Student: A phenylalanine on a loop marks this site on large ribosomal subunit protein mL53 from Wallemia. The binder is a nanobody, numbered sequentially rather than by an antibody scheme.

Target: MSIFSYVTNLKLLFNPFHSSSKLCRNVLSLVPPSASTQVNVNITKRDVNSQMVLEYKNGQKLDLEVTDNLDYHSLMRQISKTPNELKLKESI

Starting nanobody: QLQLVESGGGLVQAGGSMRLSCAASGTTRYSLVGWHRQAPGKQRELVAKIFLDATRYDDSVKGRFTISRDNTKNTVYLQMNSLKVEDTAVYYCAANVPGYDEEEYWGQGTQVTVSS

How do they meet?

Tutor: All the structures and binding effects here come from computation, not measurement. That phenylalanine is the target's F17, surrounded by the binder's L32, K49, A54 and R56. The binder's F51 and Y30 cover neighbouring surface, while CDR3 meets the target's helical residues, including K22, R25, N26 and Y72. Each trial mutates the baseline, our best nanobody so far.

Student: Does R56->V improve on the starting design?

Tutor: No, predicted binding declines. Both side chains at this CDR2 position touch the target's F17, but short, branched valine may cover the ring less well than arginine.

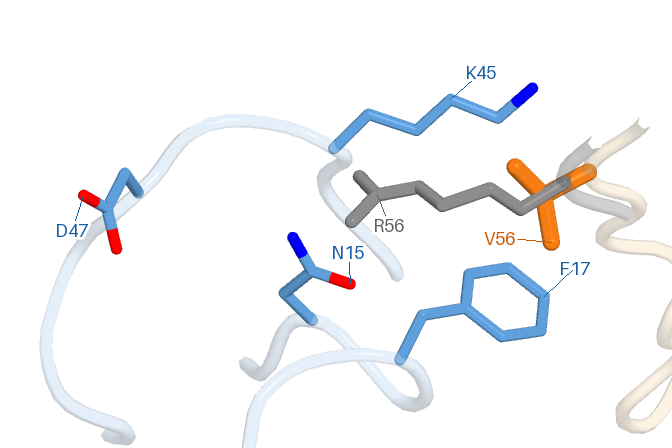
R56->V is shown with the old side chain gray, the new one orange, and target residues N15, F17, K45 and D47 blue. Each close-up shows one of several predicted models, with close polar atoms joined by dashes; the text goes by what most predictions agree on, which may be fewer bonds.

Student: What does L32->I do?

Tutor: Improvement, as modelled. This CDR1 residue keeps the target's F17 and adds its R25, while the binder's F51 now reaches F17 too. The two side chains are the same size, so shape probably matters. The mutation joins the baseline.

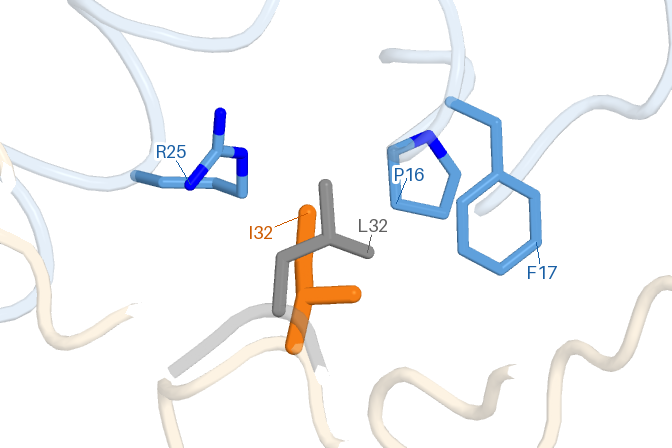
L32->I is shown beside target residues P16, F17 and R25.

Student: Is Y100->R worth pursuing?

Tutor: Not for binding, which is predicted to be about the same. Arginine in CDR3 still rests against the target's Y72 and hydrogen-bonds to its H73, perhaps enough to stand in for tyrosine despite losing the packing against H73. The baseline keeps Y100.

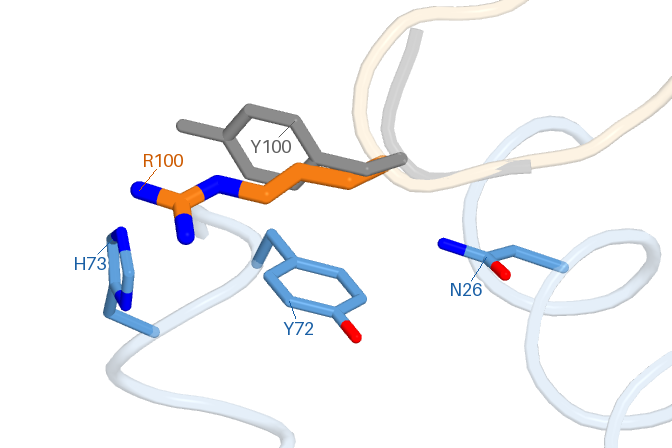
Y100->R is shown with target residues N26, Y72 and H73.

Student: What consequence does I32->Y + F51->W + G99->Y have?

Tutor: Computed binding becomes far weaker, and no reliable bound arrangement emerges. The binder's I32 and F51 both fit against the target's F17 and R25, and its G99 backbone bonds to the target's N26. Enlarging all three may overcrowd the interface, though none can be blamed alone.

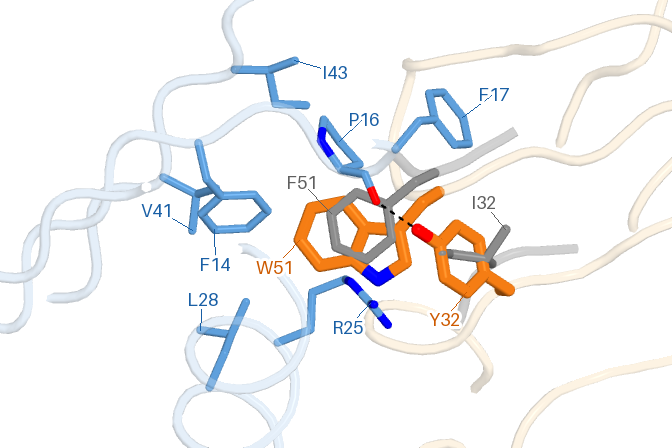
F51->W and I32->Y are shown among target residues including F14, P16, F17 and R25.

Student: Is T28->I + V33->M + Y100->P a help, a hindrance or neither?

Tutor: A help, by prediction, and all three enter the baseline. Binder positions 28 and 33 have no lasting target contact before or after. Proline keeps the target's Y72 but gives up H73, and the binder's F51 loses the target's I43. These contacts don't explain the gain.

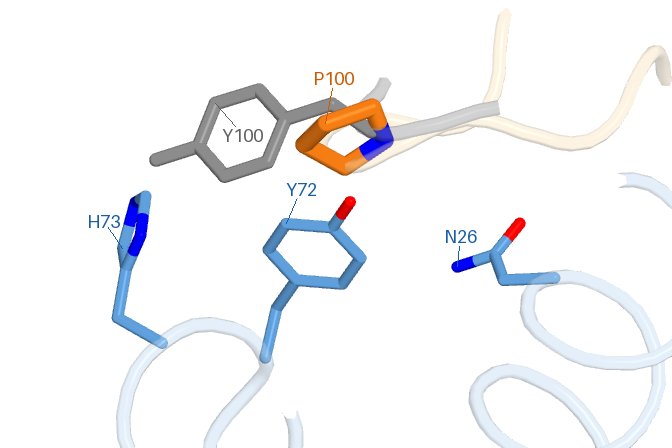
Y100->P is shown near target residues N26, Y72 and H73.

Student: Does I50->V + R56->G + G99->A bind better than the baseline?

Tutor: No, modelled binding declines. Binder position 50 loses its faint touch on the target's F17, and glycine at 56 only grazes that ring. Alanine preserves the backbone bond to the target's N26. Elsewhere, the binder's Y30 and N96 gain backbone hydrogen bonds to the target's R25, and its F51 regains the target's I43. Uncovering F17 may outweigh those gains, but the mutations aren't separated.

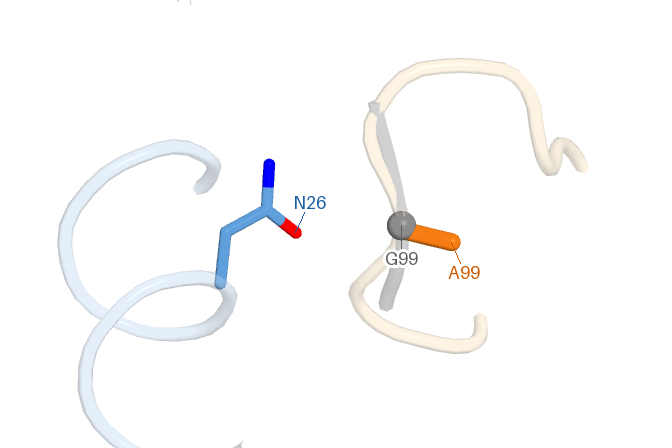
G99->A is shown next to the target's N26.

Student: Can you sum up Y30->W + K49->N + F51->H?

Tutor: A steep predicted decline, with no convincing placement on the target. In the baseline, Y30 covers the target's L28 and S29, K49 flanks its F17, and F51 lies against its F14, P16, F17 and R25. A bulkier ring at 30 and changes to smaller polar residues at 49 and 51 could each disturb that largely nonpolar fit.

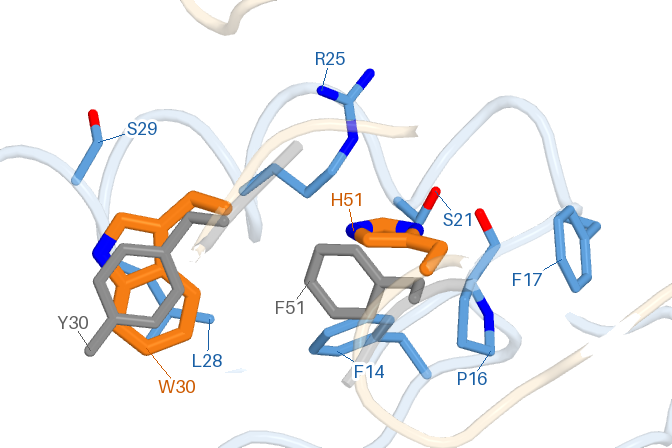
F51->H and Y30->W are shown with target residues including F14, F17, R25 and L28.

Student: Is Y30->A + I50->F + L52->V worth taking further?

Tutor: No, it is expected to bind far worse, and its position on the target is uncertain. Alanine removes the ring covering the target's L28 and S29. The binder's I50 only brushes the target's F17, and its L52 the target's L28 and V41, so those mutations might act through the shape of CDR2. Their separate effects are unknown.

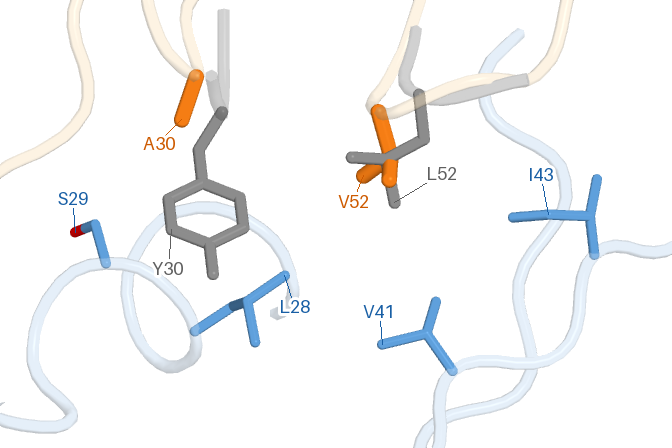
L52->V and Y30->A are shown beside target residues L28, S29, V41 and I43.

Student: What happens with the reversal P100->Y?

Tutor: Predicted binding becomes weaker, although tyrosine keeps the target's Y72 and restores both packing and a hydrogen bond with its H73. This isolates a benefit of proline, which stays. Its ring restricts the backbone and may hold CDR3 in a useful shape.

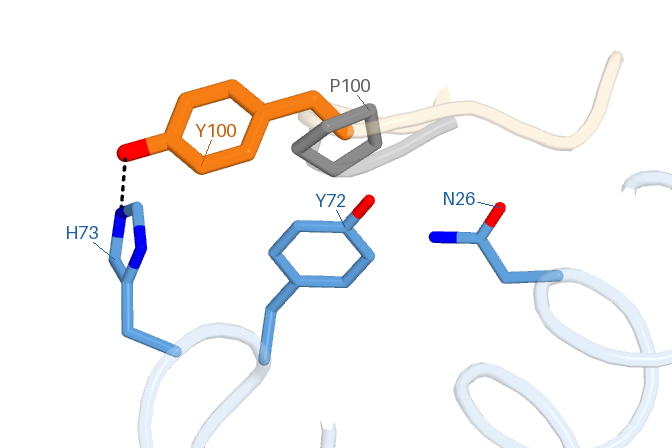
P100->Y is shown with target residues N26, Y72 and H73.

Student: What is your verdict on E102->M?

Tutor: A hindrance, as computed. Methionine leans on the target's K22 but cannot form glutamate's salt bridge to its R25. The binder's Y30 and N96 pick up hydrogen bonds to that arginine, which apparently don't make up for the lost charge pairing.

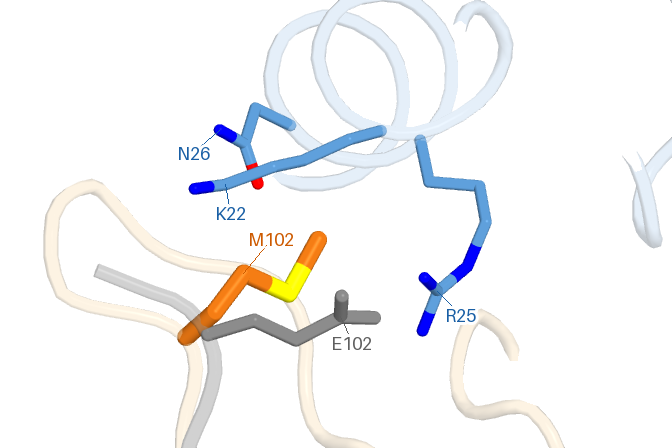
E102->M is shown near target residues K22, R25 and N26.

Student: Does P98->Y improve on the baseline?

Tutor: No, predicted binding declines sharply. Proline sits against the target's N26 and S29, whereas tyrosine lies against its K22, R25 and N26. The binder's E102 switches its salt bridge from the target's R25 to K22, and the binder's Y30 loses the target's S29. The large ring seems to displace its neighbours.

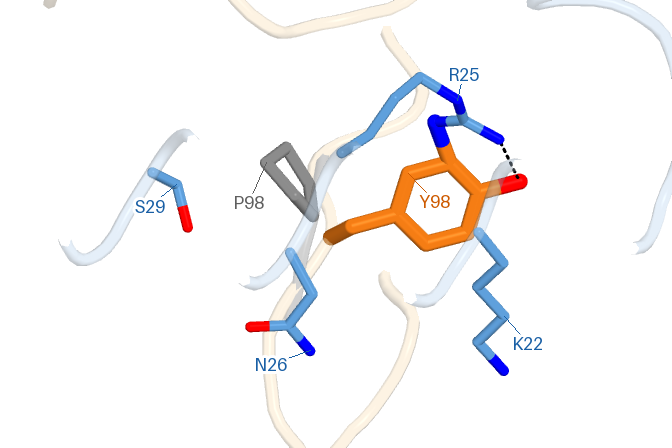
P98->Y is shown among target residues K22, R25, N26 and S29.

Student: Briefly, what is the effect of K49->V + P98->W + P100->M?

Tutor: A large decline in modelled binding. Valine still touches the target's F17, but CDR3 relocates. Tryptophan leaves the target's N26 and S29 for F17, bonding to its backbone, and methionine leaves the target's Y72 for F17, H18, S19 and K22. The binder's I32 loses F17. The new contacts probably reflect a poorer overall placement.

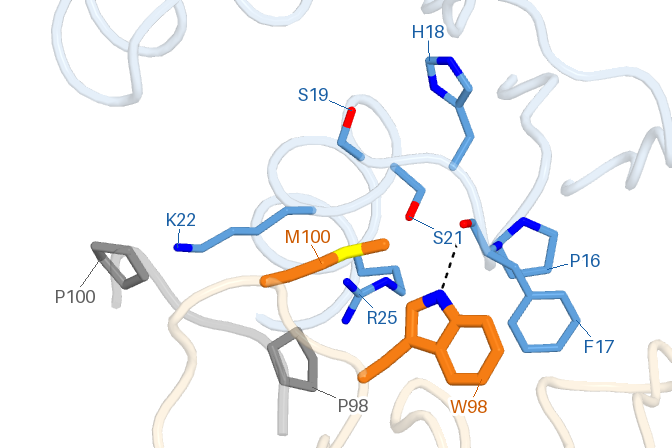
P100->M and P98->W are shown near target residues including F17, H18, S19 and K22, with the old binder laid onto the new pose.

Student: Is R56->K worth pursuing?

Tutor: Not for binding; the prediction is essentially unchanged, so R56 stays. Lysine also lies against the target's F17. Set beside valine and glycine, this suggests the position suits a long side chain, though length and positive charge aren't distinguished.

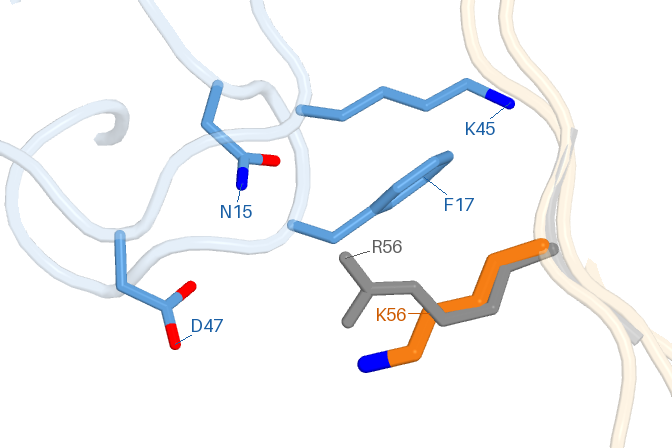
R56->K is shown with target residues N15, F17, K45 and D47.

Student: What does N96->L do to binding?

Tutor: It becomes stronger in the prediction, and L96 joins the baseline. Neither residue at this CDR3 position holds a steady contact with the target, so direct contacts offer no explanation. Leucine might support the loop by packing within the nanobody.

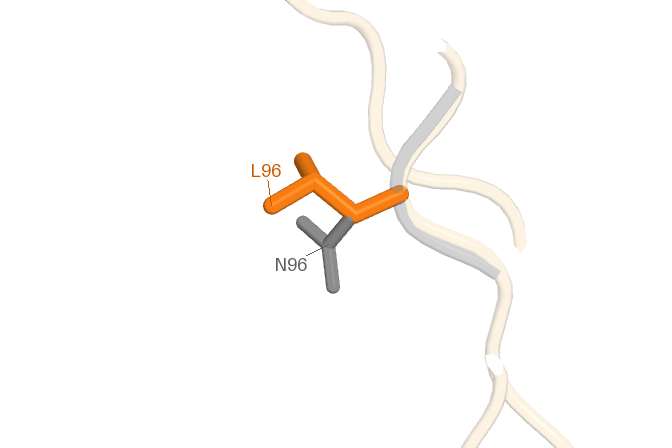
N96->L is shown with no target residue close enough to be drawn.

Student: Does Y30->H + K49->T + P100->M help, hinder or do neither?

Tutor: It hinders predicted binding. Each position keeps its target partners: L28 and S29 for histidine, F17 for threonine, Y72 for methionine. However, the binder's I32 loses the target's F17. A looser fit there or the missing proline could be responsible.

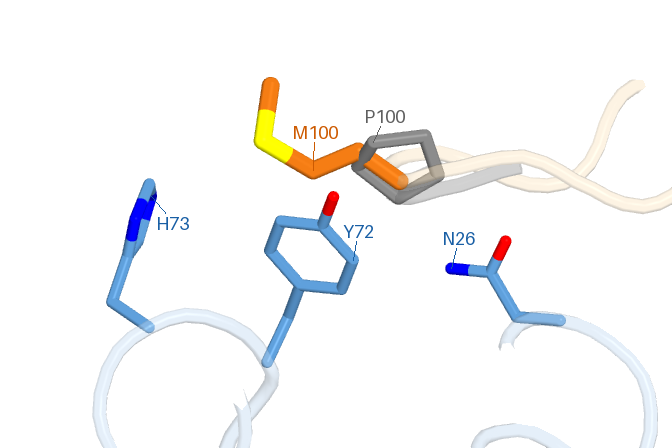
P100->M is shown beside target residues N26, Y72 and H73.

Student: Is binding improved with Y30->S?

Tutor: No, it is computed to decline. Serine still meets the target's S29 but no longer reaches its L28, suggesting that tyrosine's ring is useful for covering that leucine.

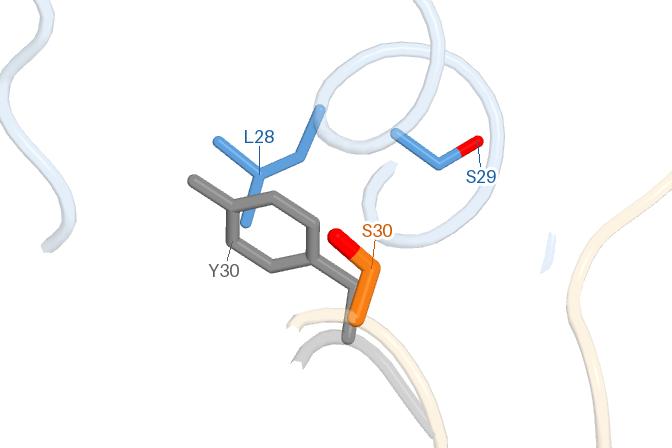
Y30->S is shown next to target residues L28 and S29.

Student: How would you describe I50->P?

Tutor: Decline, predicted to be large, with no dependable model of the complex. Isoleucine only skims the target's F17, so the cause is probably structural. Proline lacks a backbone NH and may disrupt the strand carrying the binder's K49 and F51.

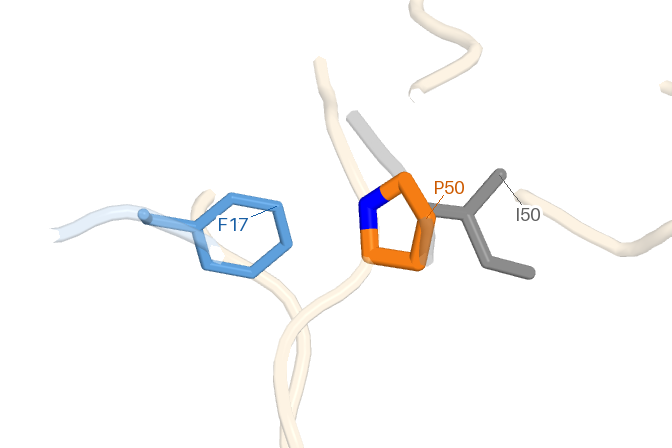
I50->P is shown near the target's F17, with the variant laid onto the earlier design's pose.

Student: Which design comes out best overall?

Tutor: The one carrying T28->I + L32->I + V33->M + N96->L + Y100->P. It is predicted to bind far better than the start, and its interface is modelled with confidence.

Final nanobody: QLQLVESGGGLVQAGGSMRLSCAASGTIRYSIMGWHRQAPGKQRELVAKIFLDATRYDDSVKGRFTISRDNTKNTVYLQMNSLKVEDTAVYYCAALVPGPDEEEYWGQGTQVTVSS

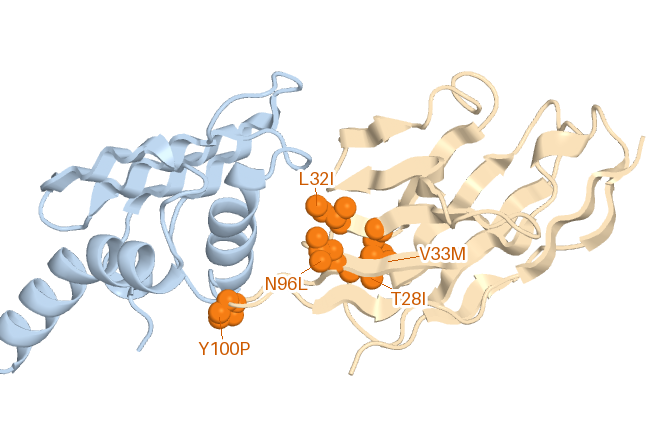
The whole final complex is shown with the target pale blue, the binder pale orange and the side chains that differ from the start as orange spheres.

Student: So what does this target want from a binder?

Tutor: The predictions favor surrounding the target's F17 with the binder's branched I32, aromatic F51, K49, small A54, and a long arginine or lysine at 56. The preferences at 49 and 51 are less certain, since they change only alongside other positions, and 54 is untested.

Along the helices, they favor tyrosine at binder position 30 over the target's L28 and S29, compact proline at 98 against its S29, a backbone hydrogen bond from 99 to its N26, proline at 100 against its Y72, and glutamate at 102 paired with its R25. Leucine at 96 is favored without direct contact.

They argue against shortening binder residues 30 or 56, removing the charge at 102, putting a bulky aromatic at 98, enlarging 32, 51 and 99 together, or placing proline at 50.